User: What surface does this nanobody cover on its target, a GIY-YIG domain-containing protein?

Target: MPTKTVKFKKENIDTLPNNKPIVYKIFNKNEENIYTGHSKKGQGQDRIKDHLPGGQDPVPAGVKVRIEQKQSVAEAQKSESTIIKRSQPKHNKIGK

Starting nanobody: EVQLVESGGGLVQAGGSLRLSCVASGITISNSLLAWYRQPPGNERDWVATIFGSKTEYADSVKGRFTVSRDNAKNTLYLQMNSLEPEDTATYYCWDPSNKIWGQGTLVTVSS

Reply: Mainly the target's proline-rich loop from P53 to A61, along with a patch around helical H91. Both chains are numbered sequentially, without antibody numbering. All structures and effects here are model predictions, plausible but unverified.

User: What happens with binder swaps L33->V in CDR1 and N99->D in CDR3?

Reply: The variant ranks far worse. Binder L33 rests against target K90 and H91, and binder N99 hydrogen-bonds to target K93. With both replaced, no reliable binding pose emerges. Valine's shorter reach may matter, but either swap could be responsible.

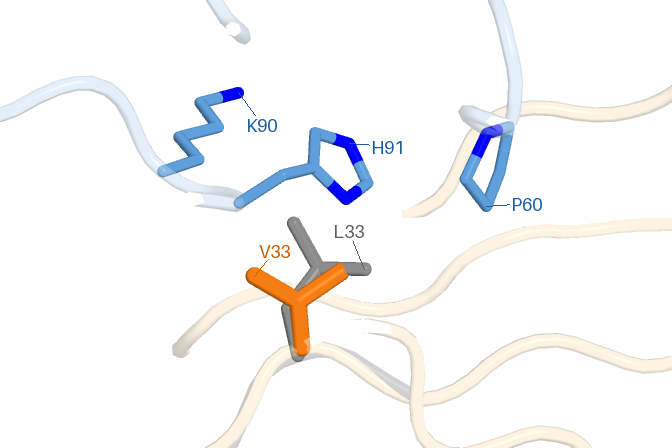
L33->V overlaid on the earlier pose near target P60, K90 and H91, with the old side chain gray, the new orange and the target blue. Each close-up shows one of several predicted models, with close polar atoms joined by dashes; the text follows the consensus of the predictions, so the two can differ.

User: And S98->K in CDR3?

Reply: The calculation strongly disfavors it. Binder S98 only grazes target K93, yet lysine leaves the complex without a dependable pose. So faint a contact does not explain the drop.

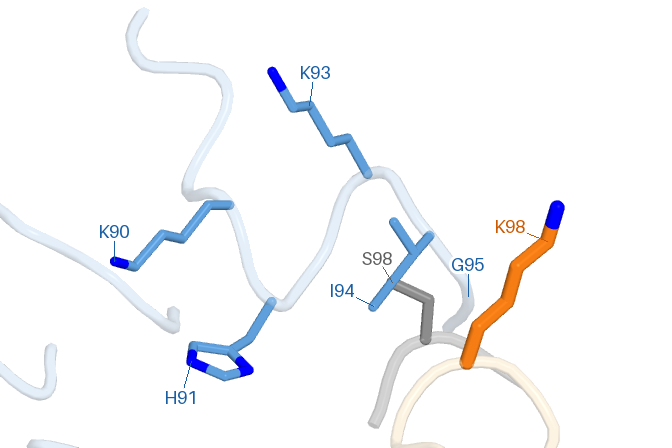
S98->K with target K90, H91, K93, I94 and G95.

User: What about T50->D in CDR2?

Reply: This is expected to hurt greatly. Binder T50 lies against target P60, and with aspartate the model cannot place the nanobody reliably. Burying a charge against a nonpolar proline ring is probably costly.

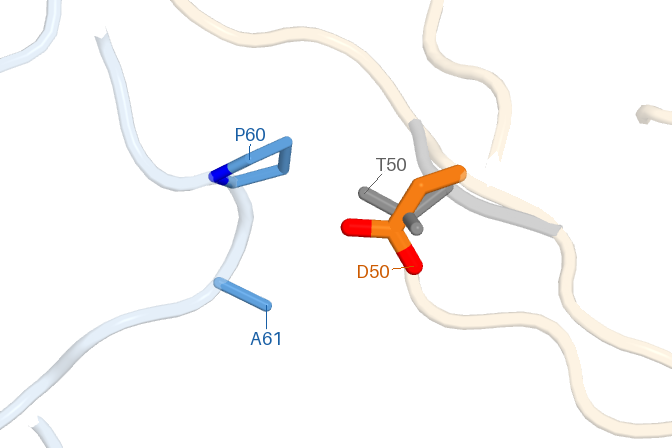
T50->D overlaid on the earlier pose near target P60 and A61.

User: How do E57->D in CDR2 and P97->W in CDR3 fare?

Reply: The variant is expected to be a stronger binder and becomes the best design so far. Binder E57 merely brushes target N28 and A61, whereas aspartate forms a salt bridge with target K29. Binder P97 touches target P60; tryptophan instead reaches target Y35, D57, P58, V59, H91, I94 and G95, and hydrogen-bonds to the H91 backbone.

Binder L33 gains contact with target P60, while binder Y37 loses it and binder K100 stops packing against target D57. Either swap, or both, could supply the gain.

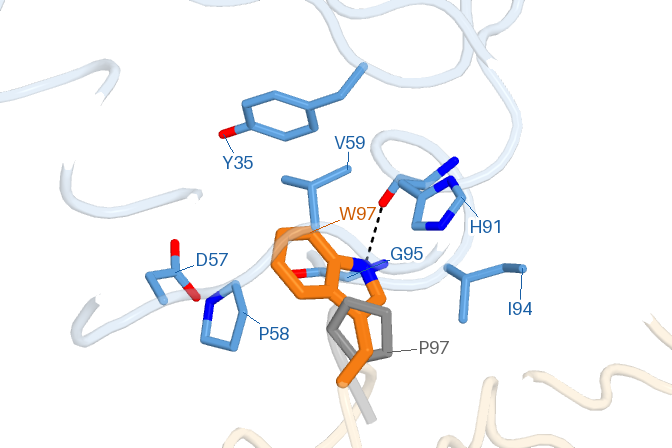
P97->W with target Y35, D57, P58, V59, H91, I94 and G95.

User: What does L33->F do on that design?

Reply: It ranks worse. Binder L33 now meets target P60, K90, H91 and I94. Phenylalanine loses I94, and binder K55 ends up near the similarly charged target K90. A flat ring seems to fit less well than branched leucine.

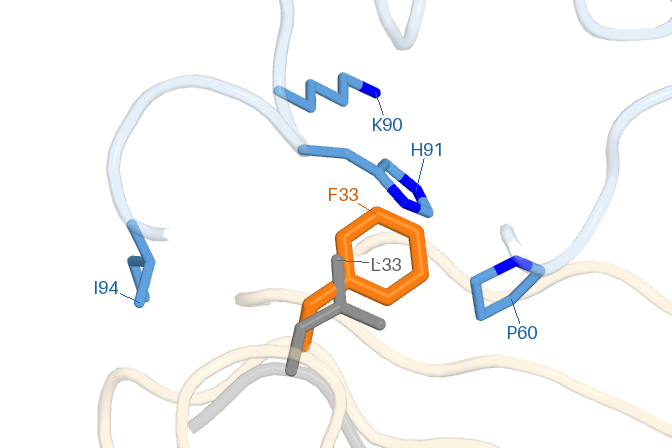
L33->F with target P60, K90, H91 and I94.

User: And W97->A?

Reply: This variant is expected to be a weaker binder. Alanine only skims target H91 and I94, giving up tryptophan's broad packing and hydrogen bond. Binder Y37 and K100 regain their earlier packing, apparently without making up the loss. Tryptophan itself therefore seems to contribute.

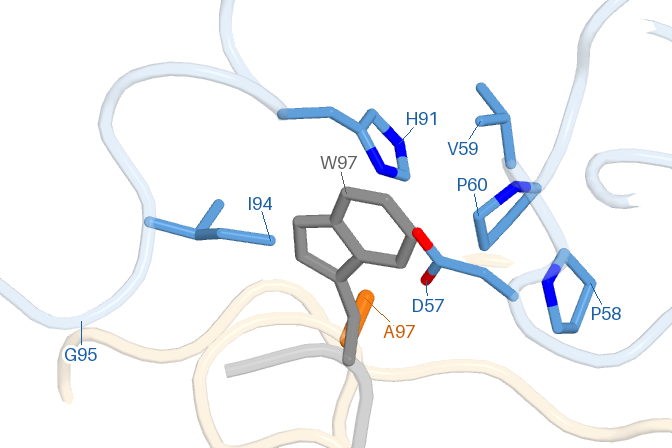
W97->A with target P58, V59, H91, I94 and G95.

User: What about binder D57->K with S98->K?

Reply: The pair is heavily disfavored by the calculation. Binder D57 pairs with target K29, while binder S98 lightly touches target I94, G95 and K96. The variant has no convincing pose. Turning a salt bridge into repulsion is a plausible cause, though the swaps are not separated.

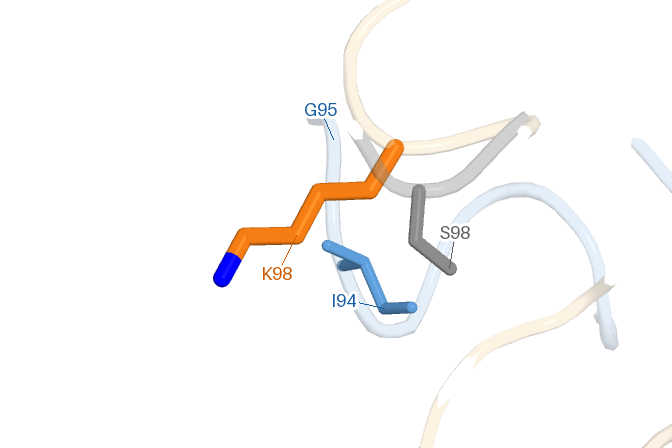
S98->K with target I94 and G95.

User: How about F52->R in CDR2 with W97->Q?

Reply: Together they are expected to hurt badly. Binder F52 leans on target K90 and I94, and binder W97 spans the loop and helix. Without these rings, the pose becomes uncertain. Arginine may repel K90, and glutamine offers much less nonpolar surface; either could be to blame.

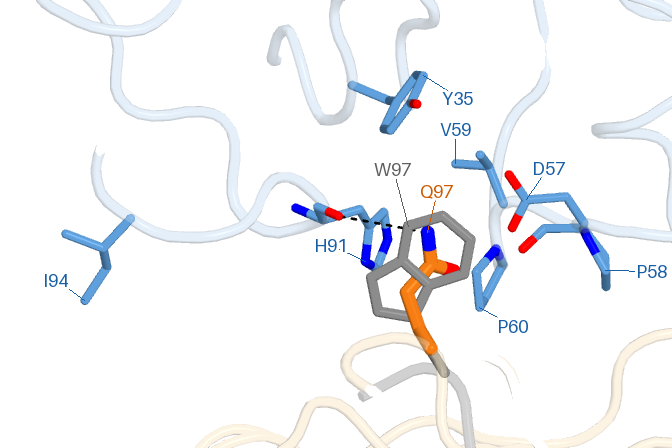
W97->Q with target Y35, P58, V59, H91 and I94.

User: And W97->L?

Reply: The calculation disfavors it. Leucine packs only against target H91 and lacks the hydrogen bond, while binder Y37 and K100 again recover their packing. Being nonpolar appears insufficient: this site probably needs tryptophan's breadth, and perhaps its ring NH.

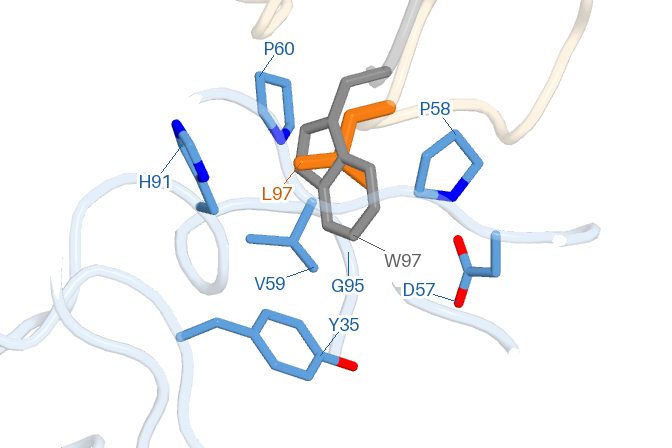
W97->L with target Y35, P58, V59 and H91.

User: What does N31->Y in CDR1 do?

Reply: It ranks much worse. Binder N31 has no consistent contact with the target, yet tyrosine yields no trustworthy pose. The contacts offer no explanation.

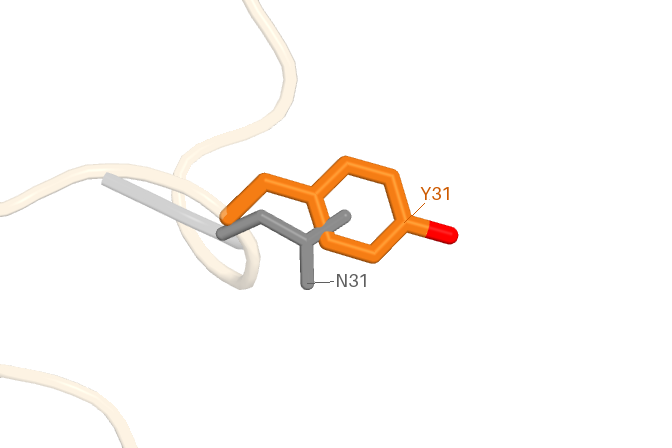
N31->Y overlaid on the earlier pose, with no target residue close enough to draw.

User: And F52->I?

Reply: This swap is expected to help, and it joins D57 and W97 in the best design so far. Like phenylalanine, isoleucine contacts target K90 and I94. Binder L33 loses target K90, and binder K55 sits near that like charge. A compact nonpolar side chain may fit better, but the contacts show no clear reason.

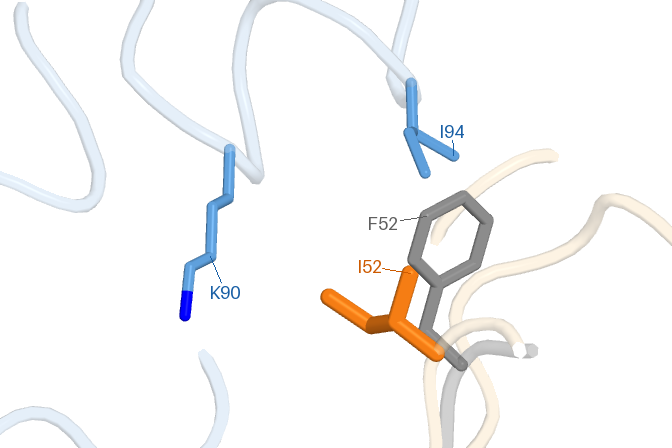
F52->I with target K90 and I94.

User: What about Y58->A in CDR2?

Reply: It ranks about the same and is not adopted. Binder residue 58 hydrogen-bonds to target K29 through its backbone in both designs, which probably makes the tyrosine ring dispensable.

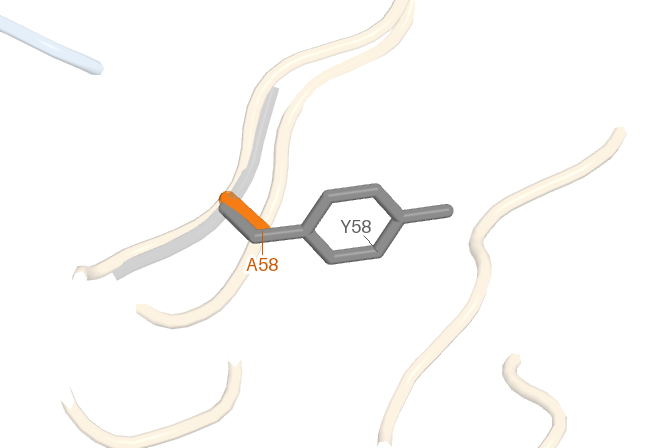
Y58->A, with no target residue close enough to draw.

User: How do S32->G, K55->V, Y58->H and W95->A fare together?

Reply: The variant is expected to be a far weaker binder, with no settled pose. Beforehand, binder S32 grazes target I94, binder K55 lies near target K90, and binder Y58 bonds to target K29. Binder W95, in CDR3, packs against target D57 and P58 and hydrogen-bonds to the P58 backbone. Losing that ring is a likely cause, but it is not isolated.

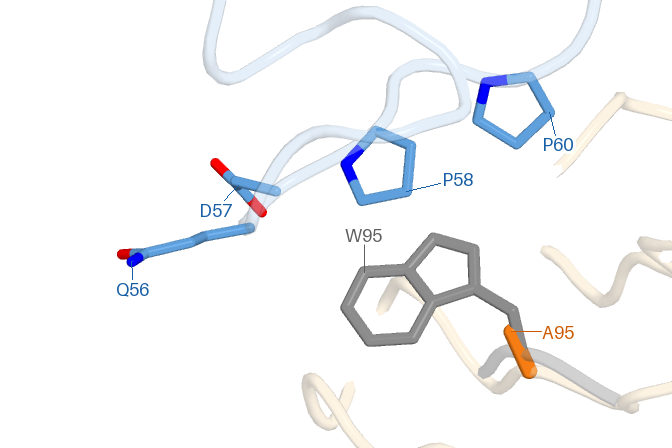
W95->A overlaid on the earlier pose near target Q56, D57, P58 and P60.

User: And N31->I, Y58->A, S98->K and N99->H?

Reply: The calculation favors this variant, so all four swaps enter the best design so far. Binder residue 31 loses a faint contact with target I94, and A58 keeps the backbone bond to target K29. Binder K98 brushes target I94 and G95, as serine does, plus K96. Binder residue 99 has no lasting contact before or after, and binder Y37 regains target P60.

These small shifts single out no swap. Since S98->K alone is strongly disfavored in the starting design, its effect seems to depend on the surrounding sequence.

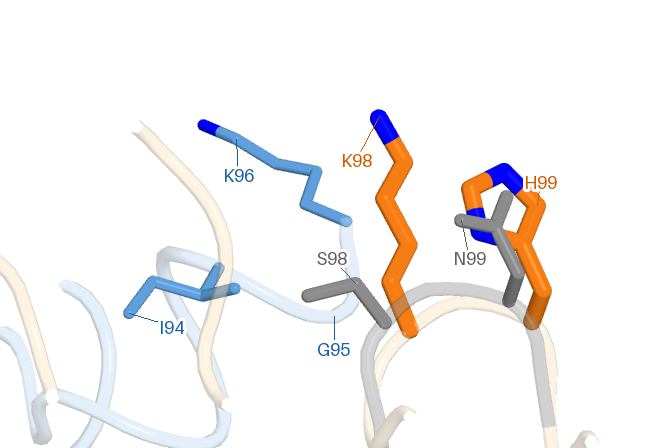
S98->K and N99->H with target I94, G95 and K96.

User: What about binder L33->V, T50->D, I52->P and D57->G?

Reply: This combination ranks far worse. Binder L33 contacts target P60, H91 and I94, binder T50 meets P60, binder I52 skims H91 and I94, and binder D57 pairs with target K29. The variant cannot be placed reliably. T50->D is already damaging alone in the starting design, and losing the salt bridge may add to that.

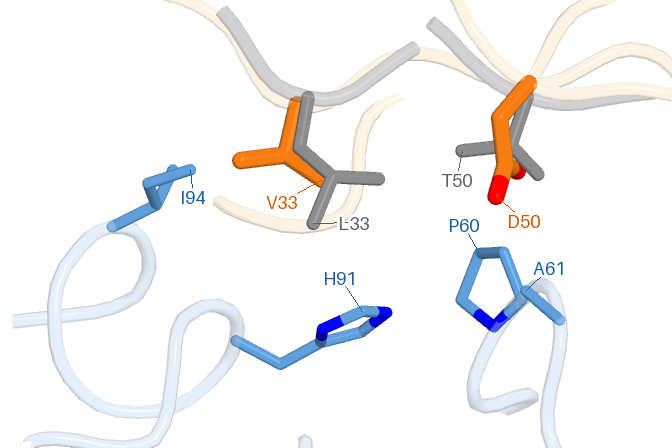
L33->V and T50->D overlaid on the earlier pose near target P60, A61, H91 and I94.

User: And L33->I with A35->R, both in CDR1?

Reply: The pair is expected to hurt severely, leaving no credible pose. Binder L33 and A35 both sit against target P60. Arginine probably crowds a spot that suits alanine, though isoleucine's different branching could also matter.

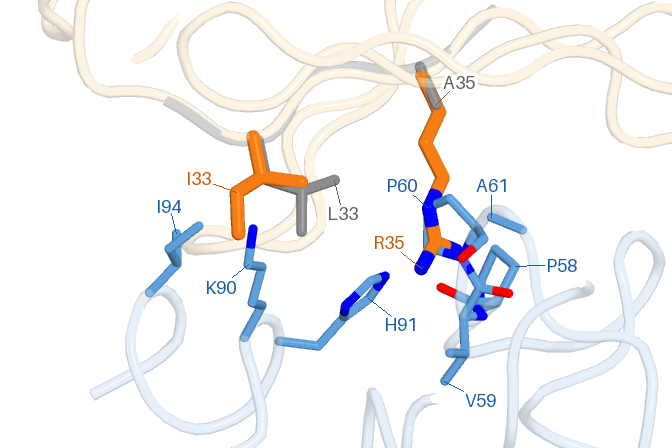
L33->I and A35->R overlaid on the earlier pose near target P58, P60, H91 and I94.

User: Which design comes out best?

Reply: The one carrying N31->I, F52->I, E57->D, Y58->A, P97->W, S98->K and N99->H. It ranks far better than the start, and its predicted interface is confident.

Best design: EVQLVESGGGLVQAGGSLRLSCVASGITISISLLAWYRQPPGNERDWVATIIGSKTDAADSVKGRFTVSRDNAKNTLYLQMNSLEPEDTATYYCWDWKHKIWGQGTLVTVSS

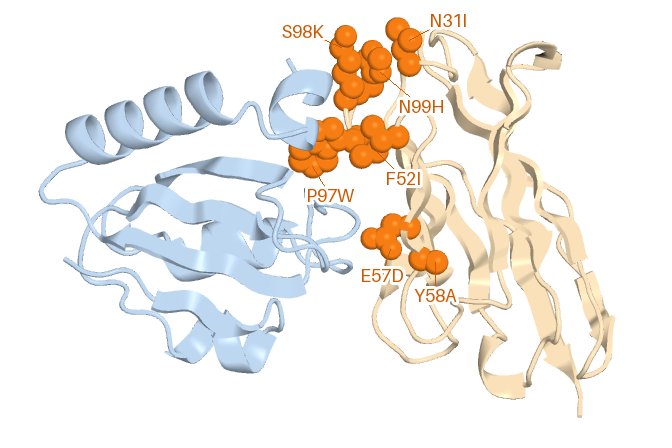
The final complex, with the target pale blue, the binder pale orange and side chains that differ from the start as orange spheres.

User: So what does this target want from a binder?

Reply: The predictions favor tryptophan at binder 97, bridging the target's loop and H91 and I94, with leucine at 33 and isoleucine over phenylalanine at 52. Target P60 is enclosed by small, uncharged binder A35 and T50 and aromatic Y37 and W47, while binder W95 and W102 cover target P58.

The favored design also pairs binder D57 with target K29 and binder K100 with target D57, and binder R45 hydrogen-bonds to the backbone of target P53 and G55. These features are not tested singly.

The predictions argue against smaller side chains at binder 97, charge beside target P60, phenylalanine at binder 33 and tyrosine at binder 31. More tentatively, they discourage removing binder W95 or the negative charge facing target K29.